The starting design was a 64-residue minibinder set against a largely helical surface of an ATP-binding protein from Streptomyces.

Target sequence: MATGTPMNDGADRRDAGDLEARFEGAPQDVTAARLLTDRYLDALERLAAPSEPDRRDDVLLVVTELTGNAVQYAPGPFSLRLRRTFDGVHVVVRDGNPHPPTPRPWSPADNTGSVGWHLVNALATQVSVLTGPEGKDVHVFLPW

Starting binder sequence: MKFKLNPKAAAAIYPAEGYPDDYFEMEFSSPTSKRTARKILAALGGLEVVERSEDGVSFLIKEI

Predicted complex (target, then binder):
């Protein structure tokens, strides 16, 4: 079923593979990033069905966590990139804070509530943090 | 402003009101399957899903 115009004519590799978006760093940007990701995943599902329905939920949760971390711990702009990989989805969040995340064991005695980085590690096939003097790129690879 | 739009986390775990001390509530920023919740709980260790809410954003969990 057509949506008005041809969707992908095969000549434009940019249509299928990548999303890139820049945000000002406001708290509302976490929701905006999730909505953009939702649209990206709609397009991805038309090209390649996920291996399980939960794959979509996993990507959305990871994007929410990574962008939430950027808003909370890296004042100023951040960017989100999504791309299809051979076996899944690659998520990158770049922010201006050069300090890498410091995971803490979750404990009920803590009463902090956060599962944060544990969620990312539980869902991802690989997590890499690349830091430099101007900030960091957090790379997460998820199955699809 | 909605309580479920916490920009700090995709999920959080809190003591479950009205339950024994070994029960908790896990909340997600969006509807989540039991399978995904179990993957996260396995990474934390020593926790199991007791019940999932109808809208899929809240889970009752218990220490094993």
């Amino acid at each position: 079923m057509a949506t008005g115009t041809p969707m992908n004519d095969g000549a434009d590799r940019r249509d299928a593979g990548d999303l890139e978006a820049r945000f000002e760093g406001a708290p509302q940007d976490v929701t905006a990033a999730r909505l953009l990701t939702d649209r990206y995943l709609d397009a991805l599902e038309r090209l390649a069905a996920p291996s399980e329905p939960d794959r979509r939920d996993d990507v959305l949760l990871v994007v929410t966590e990574l962008t939430g971390n950027a808003v909370q711990y890296a004042p100023g702009p951040f960017s989100l990139r999504l791309r299809r990989t051979f076996d899944g989805v690659h998520v990158v969040v770049r922010d201006g804070n050069p300090h890498p995340p410091t995971p803490r064991p979750w404990s009920p005695a803590d009463n902090t509530g956060s599962v944060g980085w544990h969620l990312v590690n539980a869902l991802a096939t690989q997590v890499s943090v690349l830091t430099g003097p101007e900030g960091k790129d957090v790379h997460v690879f998820l199955p699809w | 402003m909605k309580f479920k739009l916490n920009p700090k986390a995709a999920a959080a775990i809190y003591p479950a009101e009205g339950y024994p001390d070994d029960y908790f509530e896990m909340e997600f920023s969006s509807p989540t399957s039991k399978r995904t919740a179990r993957k996260i709980l396995a990474a934390l260790g020593g926790l199991e899903v007791v019940e999932r809410s109808e809208d899929g954003v809240s889970f009752l969990i218990k220490e094993i």

The binder's first helix lay against target Asp58, His118, Leu119, Ala122 and Leu123. Its strands reached the target loop carrying Trp106 and Pro108, and its loop around Ala10 rested on target Leu61, Thr64 and Glu65. All structures and effects on binding described here were predicted by computation, not measured in a laboratory.

The first mutant carried Ala10→Pro, at a loop alanine whose backbone hydrogen-bonded to target Glu65. The takeaway was that predicted binding deteriorated. Proline kept the packing and added target Leu119, but it has no amide hydrogen to donate, and the missing bond may have contributed.

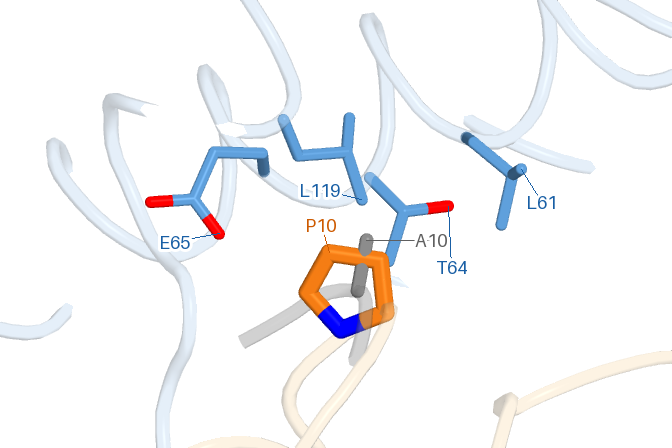
Ala10→Pro, with the old side chain in gray, the new one in orange, and target Leu61, Thr64, Glu65 and Leu119 in blue. Here and below, any dashes link polar atoms that lie close in one sampled model; the discussion ignores those that don't recur across predictions.

Thr36→Met replaced a helix residue that hydrogen-bonded to target Asp58 and touched Leu123. Against this mutant, the running best held a large advantage in predicted binding. The binder could not be placed with confidence, suggesting that the site suits a short, hydroxyl-bearing side chain.

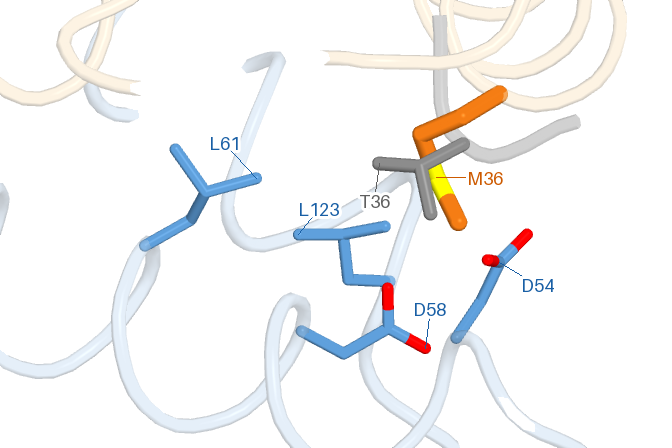
Thr36→Met with target Asp54, Asp58, Leu61 and Leu123.

The next mutant combined Ala12→Leu, Thr32→Ile, Lys39→Asp and Ile40→Trp. On the target, the alanine had touched Gly113, the threonine had grazed Asp57 and Leu61, the lysine had paired with Asp58, and the isoleucine had met Leu119 and Leu123. With these introduced, computed affinity fell. The binder adopted a different pose, with its Trp40 on target Gln126 and Val127. Charge repulsion and added bulk were plausible causes, though neither was isolated.

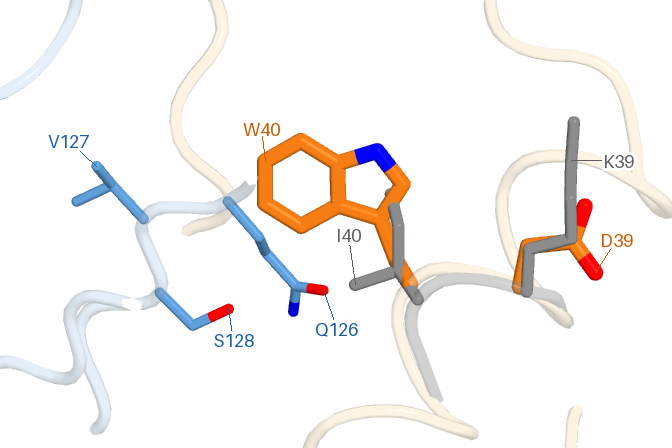
Ile40→Trp and Lys39→Asp with target Gln126, Val127 and Ser128, the old binder overlaid on the new pose.

Phe28→Gln altered a strand residue resting on target Leu61. The predicted outcome was a large loss of affinity. No reliable placement emerged, probably because a polar amide substitutes poorly for an aromatic ring against leucine.

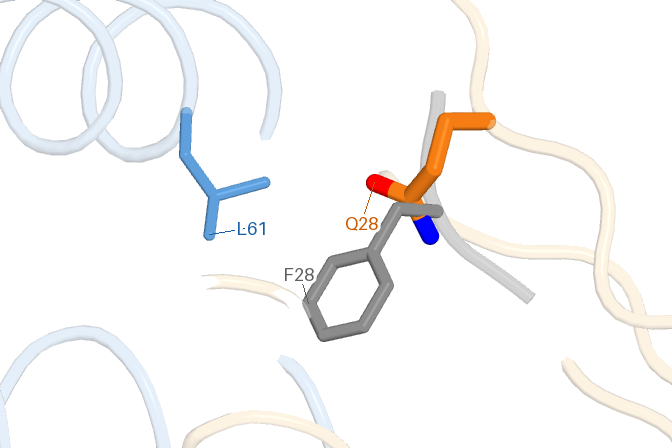
Phe28→Gln with target Leu61.

Ile13→Leu, Phe24→Leu, Lys39→Tyr and Leu44→Ile came together, at residues whose target partners included Val115, Pro108, Asp58 and Trp106, respectively. For this mutant, the interface was modelled to bind far worse. Its arrangement was uncertain, so the contacts could not single out a cause.

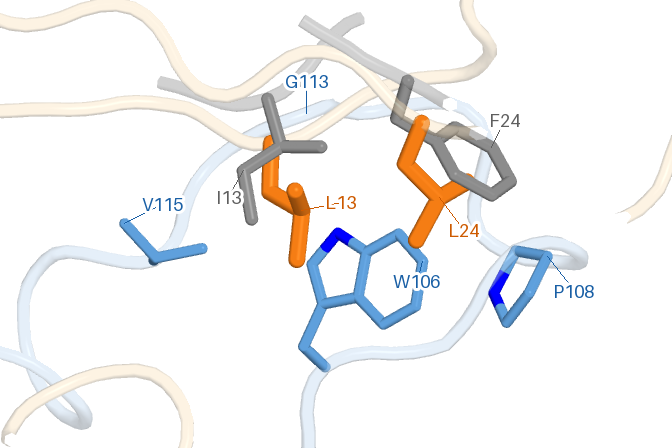
Ile13→Leu and Phe24→Leu with target Trp106, Pro108, Gly113 and Val115.

Another mutant carried Ile13→Val, Tyr14→Phe, Thr32→Ser and Ile40→Val. The first two positions had lain along target Trp106, Gly113 and Val115, the others near target Leu61, Leu119 and Leu123. On balance, predicted binding held steady, and the replacements were not kept. Binder Val13 still met target Trp106 and binder Val40 still met target Leu119, suggesting that the smaller side chains preserved enough packing.

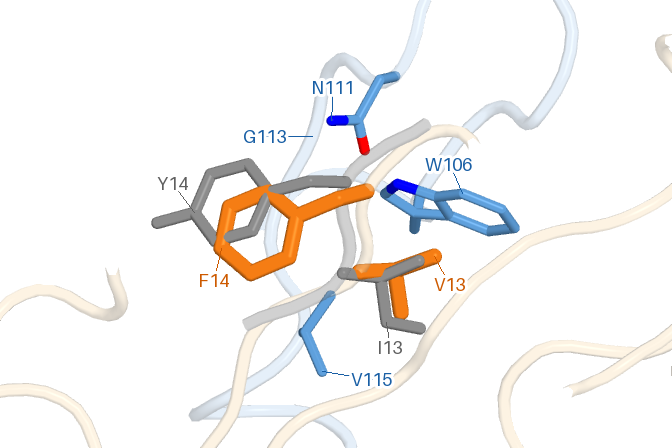
Ile13→Val and Tyr14→Phe with target Trp106, Asn111, Gly113 and Val115.

Phe28→Ile, Ser33→Asn, Leu44→Tyr and Leu47→Phe changed the binder's partners for target Leu61, Asp54 and, through both leucines, Trp106. In predicted binding, the advantage went to the running best by a wide margin. No dependable complex resulted. Two larger rings may have crowded the tryptophan, but the other replacements could equally have been responsible.

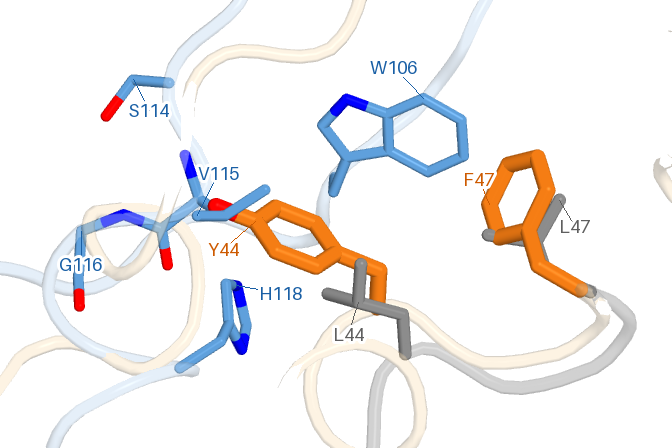
Leu44→Tyr and Leu47→Phe, overlaid on the earlier pose, with target Trp106, Val115 and His118.

Ser33→Ala replaced a loop serine hydrogen-bonded to target Asp54. With alanine introduced, modelled affinity fell. The new residue only brushed the aspartate, and the binder's first strand lost contacts with target Gly113. The hydroxyl probably helped to seat the binder.

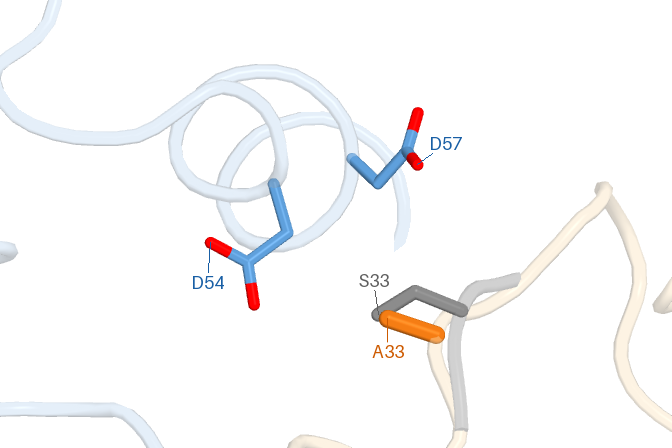
Ser33→Ala with target Asp54 and Asp57.

Ala9→Arg replaced a loop alanine in light contact with target Thr64 and Glu65. The predicted outcome was a gain of affinity, and this mutant became the running best. Arginine formed a salt bridge with target Glu65 and hydrogen bonds to target Asn69 and the Gly68 backbone. The reach of its charged side chain apparently outweighed losses elsewhere, including the salt bridge from binder Arg35 to target Glu52.

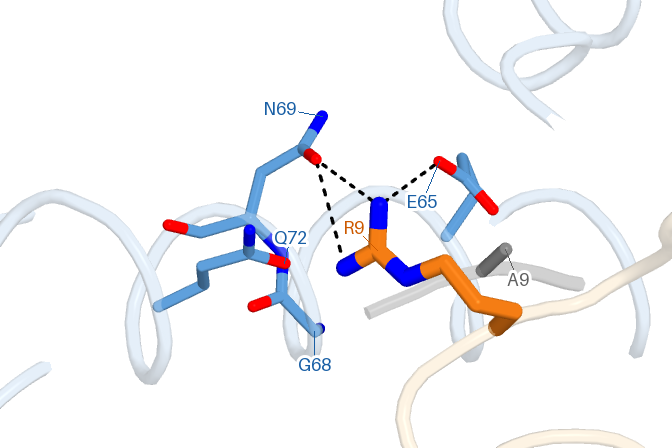
Ala9→Arg with target Glu65, Gly68, Asn69 and Gln72.

Ala10→Pro was then made beside the new arginine, where the alanine backbone still bonded to target Glu65. For this mutant, the interface was predicted to bind worse. Proline touched the same residues, but that bond disappeared, as did the one from binder Arg9 to target Gly68. The loop seemingly gained too little in return.

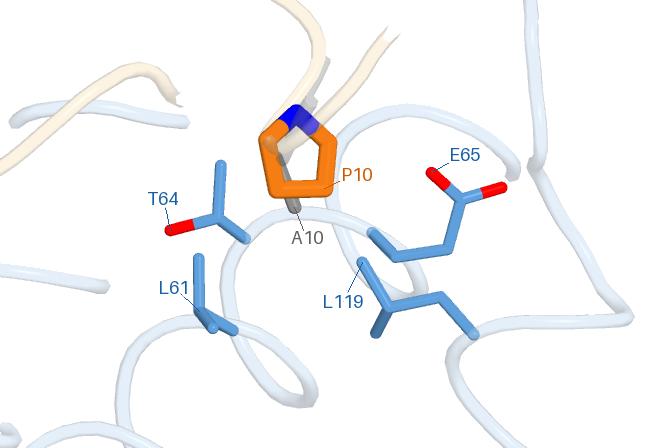
Ala10→Pro with target Leu61, Thr64, Glu65 and Leu119.

Thr32→Arg changed a loop residue that skimmed target Asp57 and Leu61. The upshot was that predicted binding deteriorated sharply. Arginine bonded to the backbone of target Asp57 and paired with Asp58, while binder Arg35 switched from target Asp54 to Glu52. These contacts did not readily explain so large a loss.

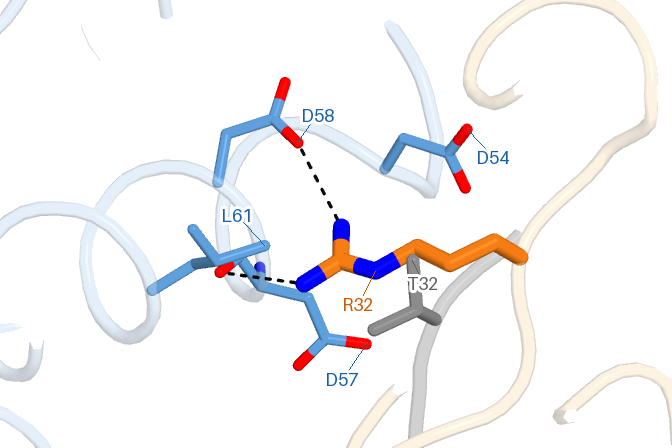
Thr32→Arg with target Asp54, Asp57, Asp58 and Leu61.

Lys39→Tyr replaced a helix lysine that paired with target Asp58, touched Leu123 and sat near the like-charged Arg55. The comparison of computed binding favored the running best. Tyrosine merely grazed target Ala122. A rigid ring may fit poorly here, since the lost salt bridge alone was an insufficient explanation: the mutant containing Ile13→Val had shed it without net cost.

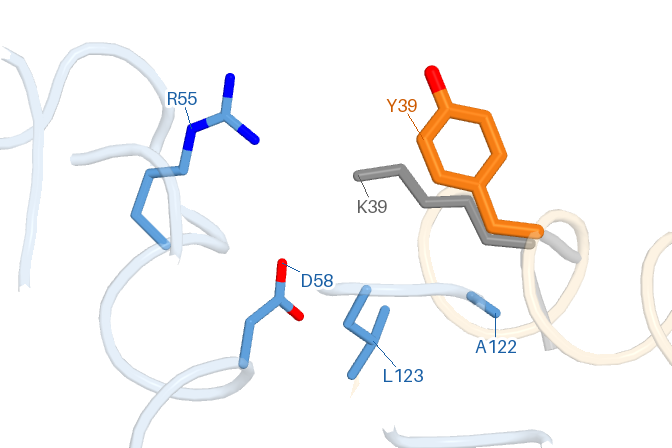
Lys39→Tyr with target Arg55, Asp58, Ala122 and Leu123.

Ser29→Gly, Arg35→His, Leu44→Met and Glu63→Asp were made together. The arginine had paired with target Asp54 and the leucine had met target Trp106 and His118, while the other two made only glancing contact. With these introduced, expected affinity held steady, and the running best was retained. Histidine gave up the salt bridge while methionine added target Val115, changes that may have offset each other.

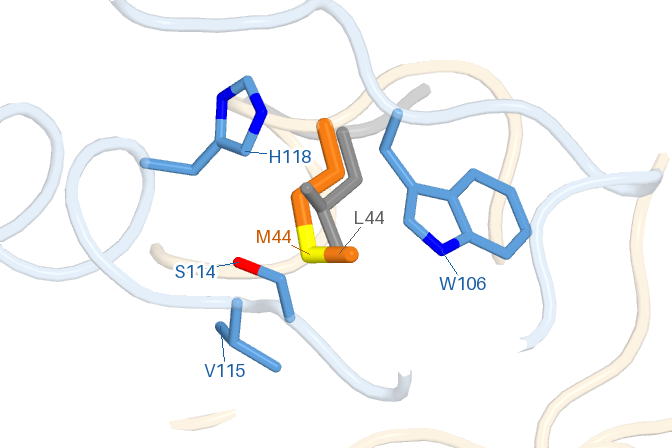
Leu44→Met with target Trp106, Ser114, Val115 and His118.

Ser30→Ile altered a loop residue that lightly touched target Leu61. The predicted result was a gain of affinity, and the replacement was carried forward. Isoleucine settled against target Asp57, Leu60 and Leu61 with no other contacts changing. Its branched hydrocarbon probably covered a nonpolar patch that serine was too small and polar to use.

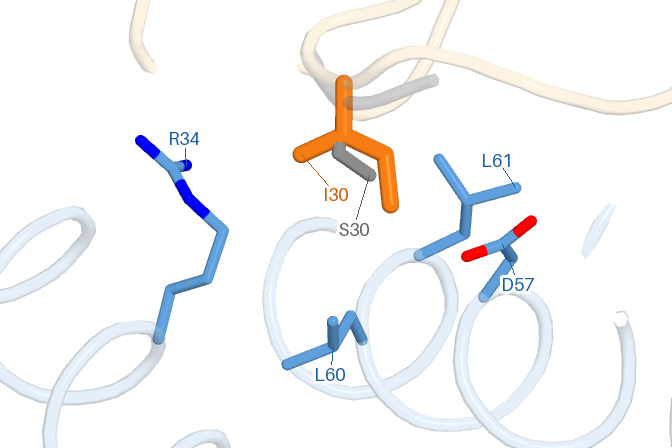
Ser30→Ile with target Arg34, Asp57, Leu60 and Leu61.

The next mutant combined Lys8→Asn, Ala10→Pro, Tyr14→Phe and Glu27→Gln. The lysine had touched target Val30 and Val71, the alanine had bonded to target Glu65, and the two strand residues had no consistent partner. For this mutant, the interface was predicted to bind better, and all four replacements were kept. Asparagine hydrogen-bonded to the backbone of target Pro27 and proline reached target Leu119, although binder Lys39 lost its salt bridge. Because proline alone had twice been unfavorable, its companions presumably offset or altered its effect, but none could be credited individually.

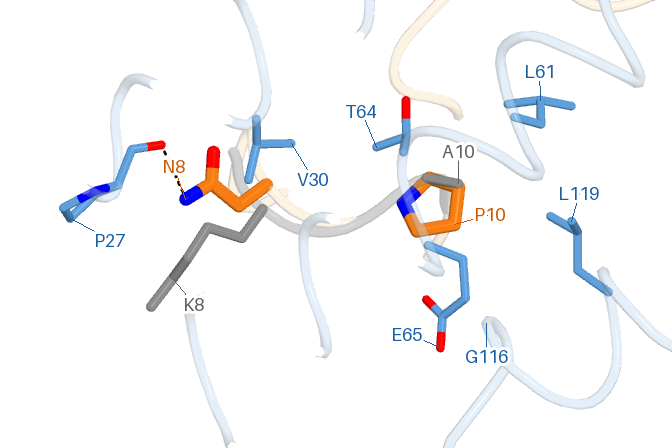
Ala10→Pro and Lys8→Asn with target Pro27, Val30, Leu61, Thr64, Glu65 and Leu119.

Asn8→Leu, Arg35→Glu, Ile40→Leu and Ala43→Val changed residues that respectively met target Pro27, Asp54, Leu119 and, faintly, Ala122. The takeaway was that predicted binding held steady, so none was kept. The new aliphatic residues extended packing to target Val71, Val115 and His118, perhaps compensating for the lost hydrogen bond and salt bridge.

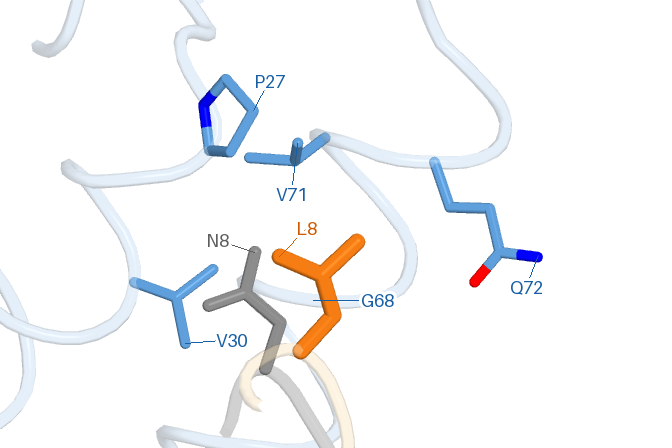
Asn8→Leu with target Pro27, Val30 and Val71.

The best design overall carried Lys8→Asn, Ala9→Arg, Ala10→Pro, Tyr14→Phe, Glu27→Gln and Ser30→Ile. It had a confidently modelled interface and was predicted to bind far better than the starting design.

Final binder sequence: MKFKLNPNRPAAIFPAEGYPDDYFEMQFSIPTSKRTARKILAALGGLEVVERSEDGVSFLIKEI

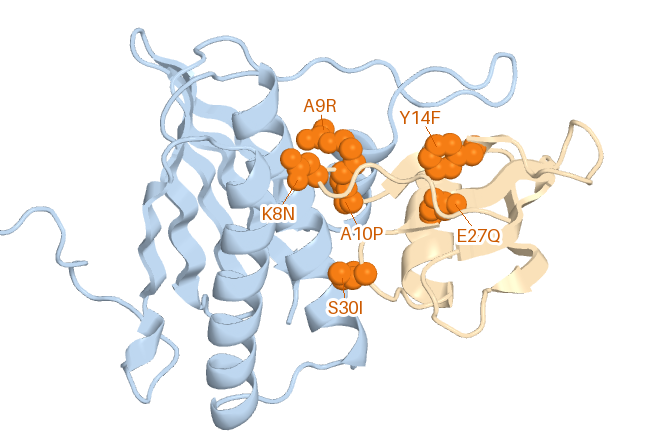
The final complex, with the target in pale blue, the binder in pale orange, and side chains that differ from the start as orange spheres.

The predictions favored a binder that covered the target's nonpolar patches with well-fitting hydrophobic side chains. Binder Pro10, Phe28 and Ile30 surrounded target Leu61, binder Ile13, Phe24 and Leu47 met target Trp106, and an aliphatic residue at binder position 40 covered target Leu119. Small hydroxyl residues were favored at binder positions 33 and 36, facing target Asp54 and Asp58, and lysine was preferred to tyrosine at position 39. Arginine at binder position 9 helped when introduced opposite target Glu65, although it was not among the main contacts of the final complex. Binder positions 8 and 35 tolerated quite different side chains within combined mutants.

The predictions argued against glutamine at binder position 28, arginine at 32, removal of the hydroxyl at 33 or 36, and proline at 10 without its accompanying replacements. They also disfavored the combined mutants that reshaped two of the binder's contacts with target Trp106 at once, or that placed aspartate at binder position 39 and tryptophan at 40.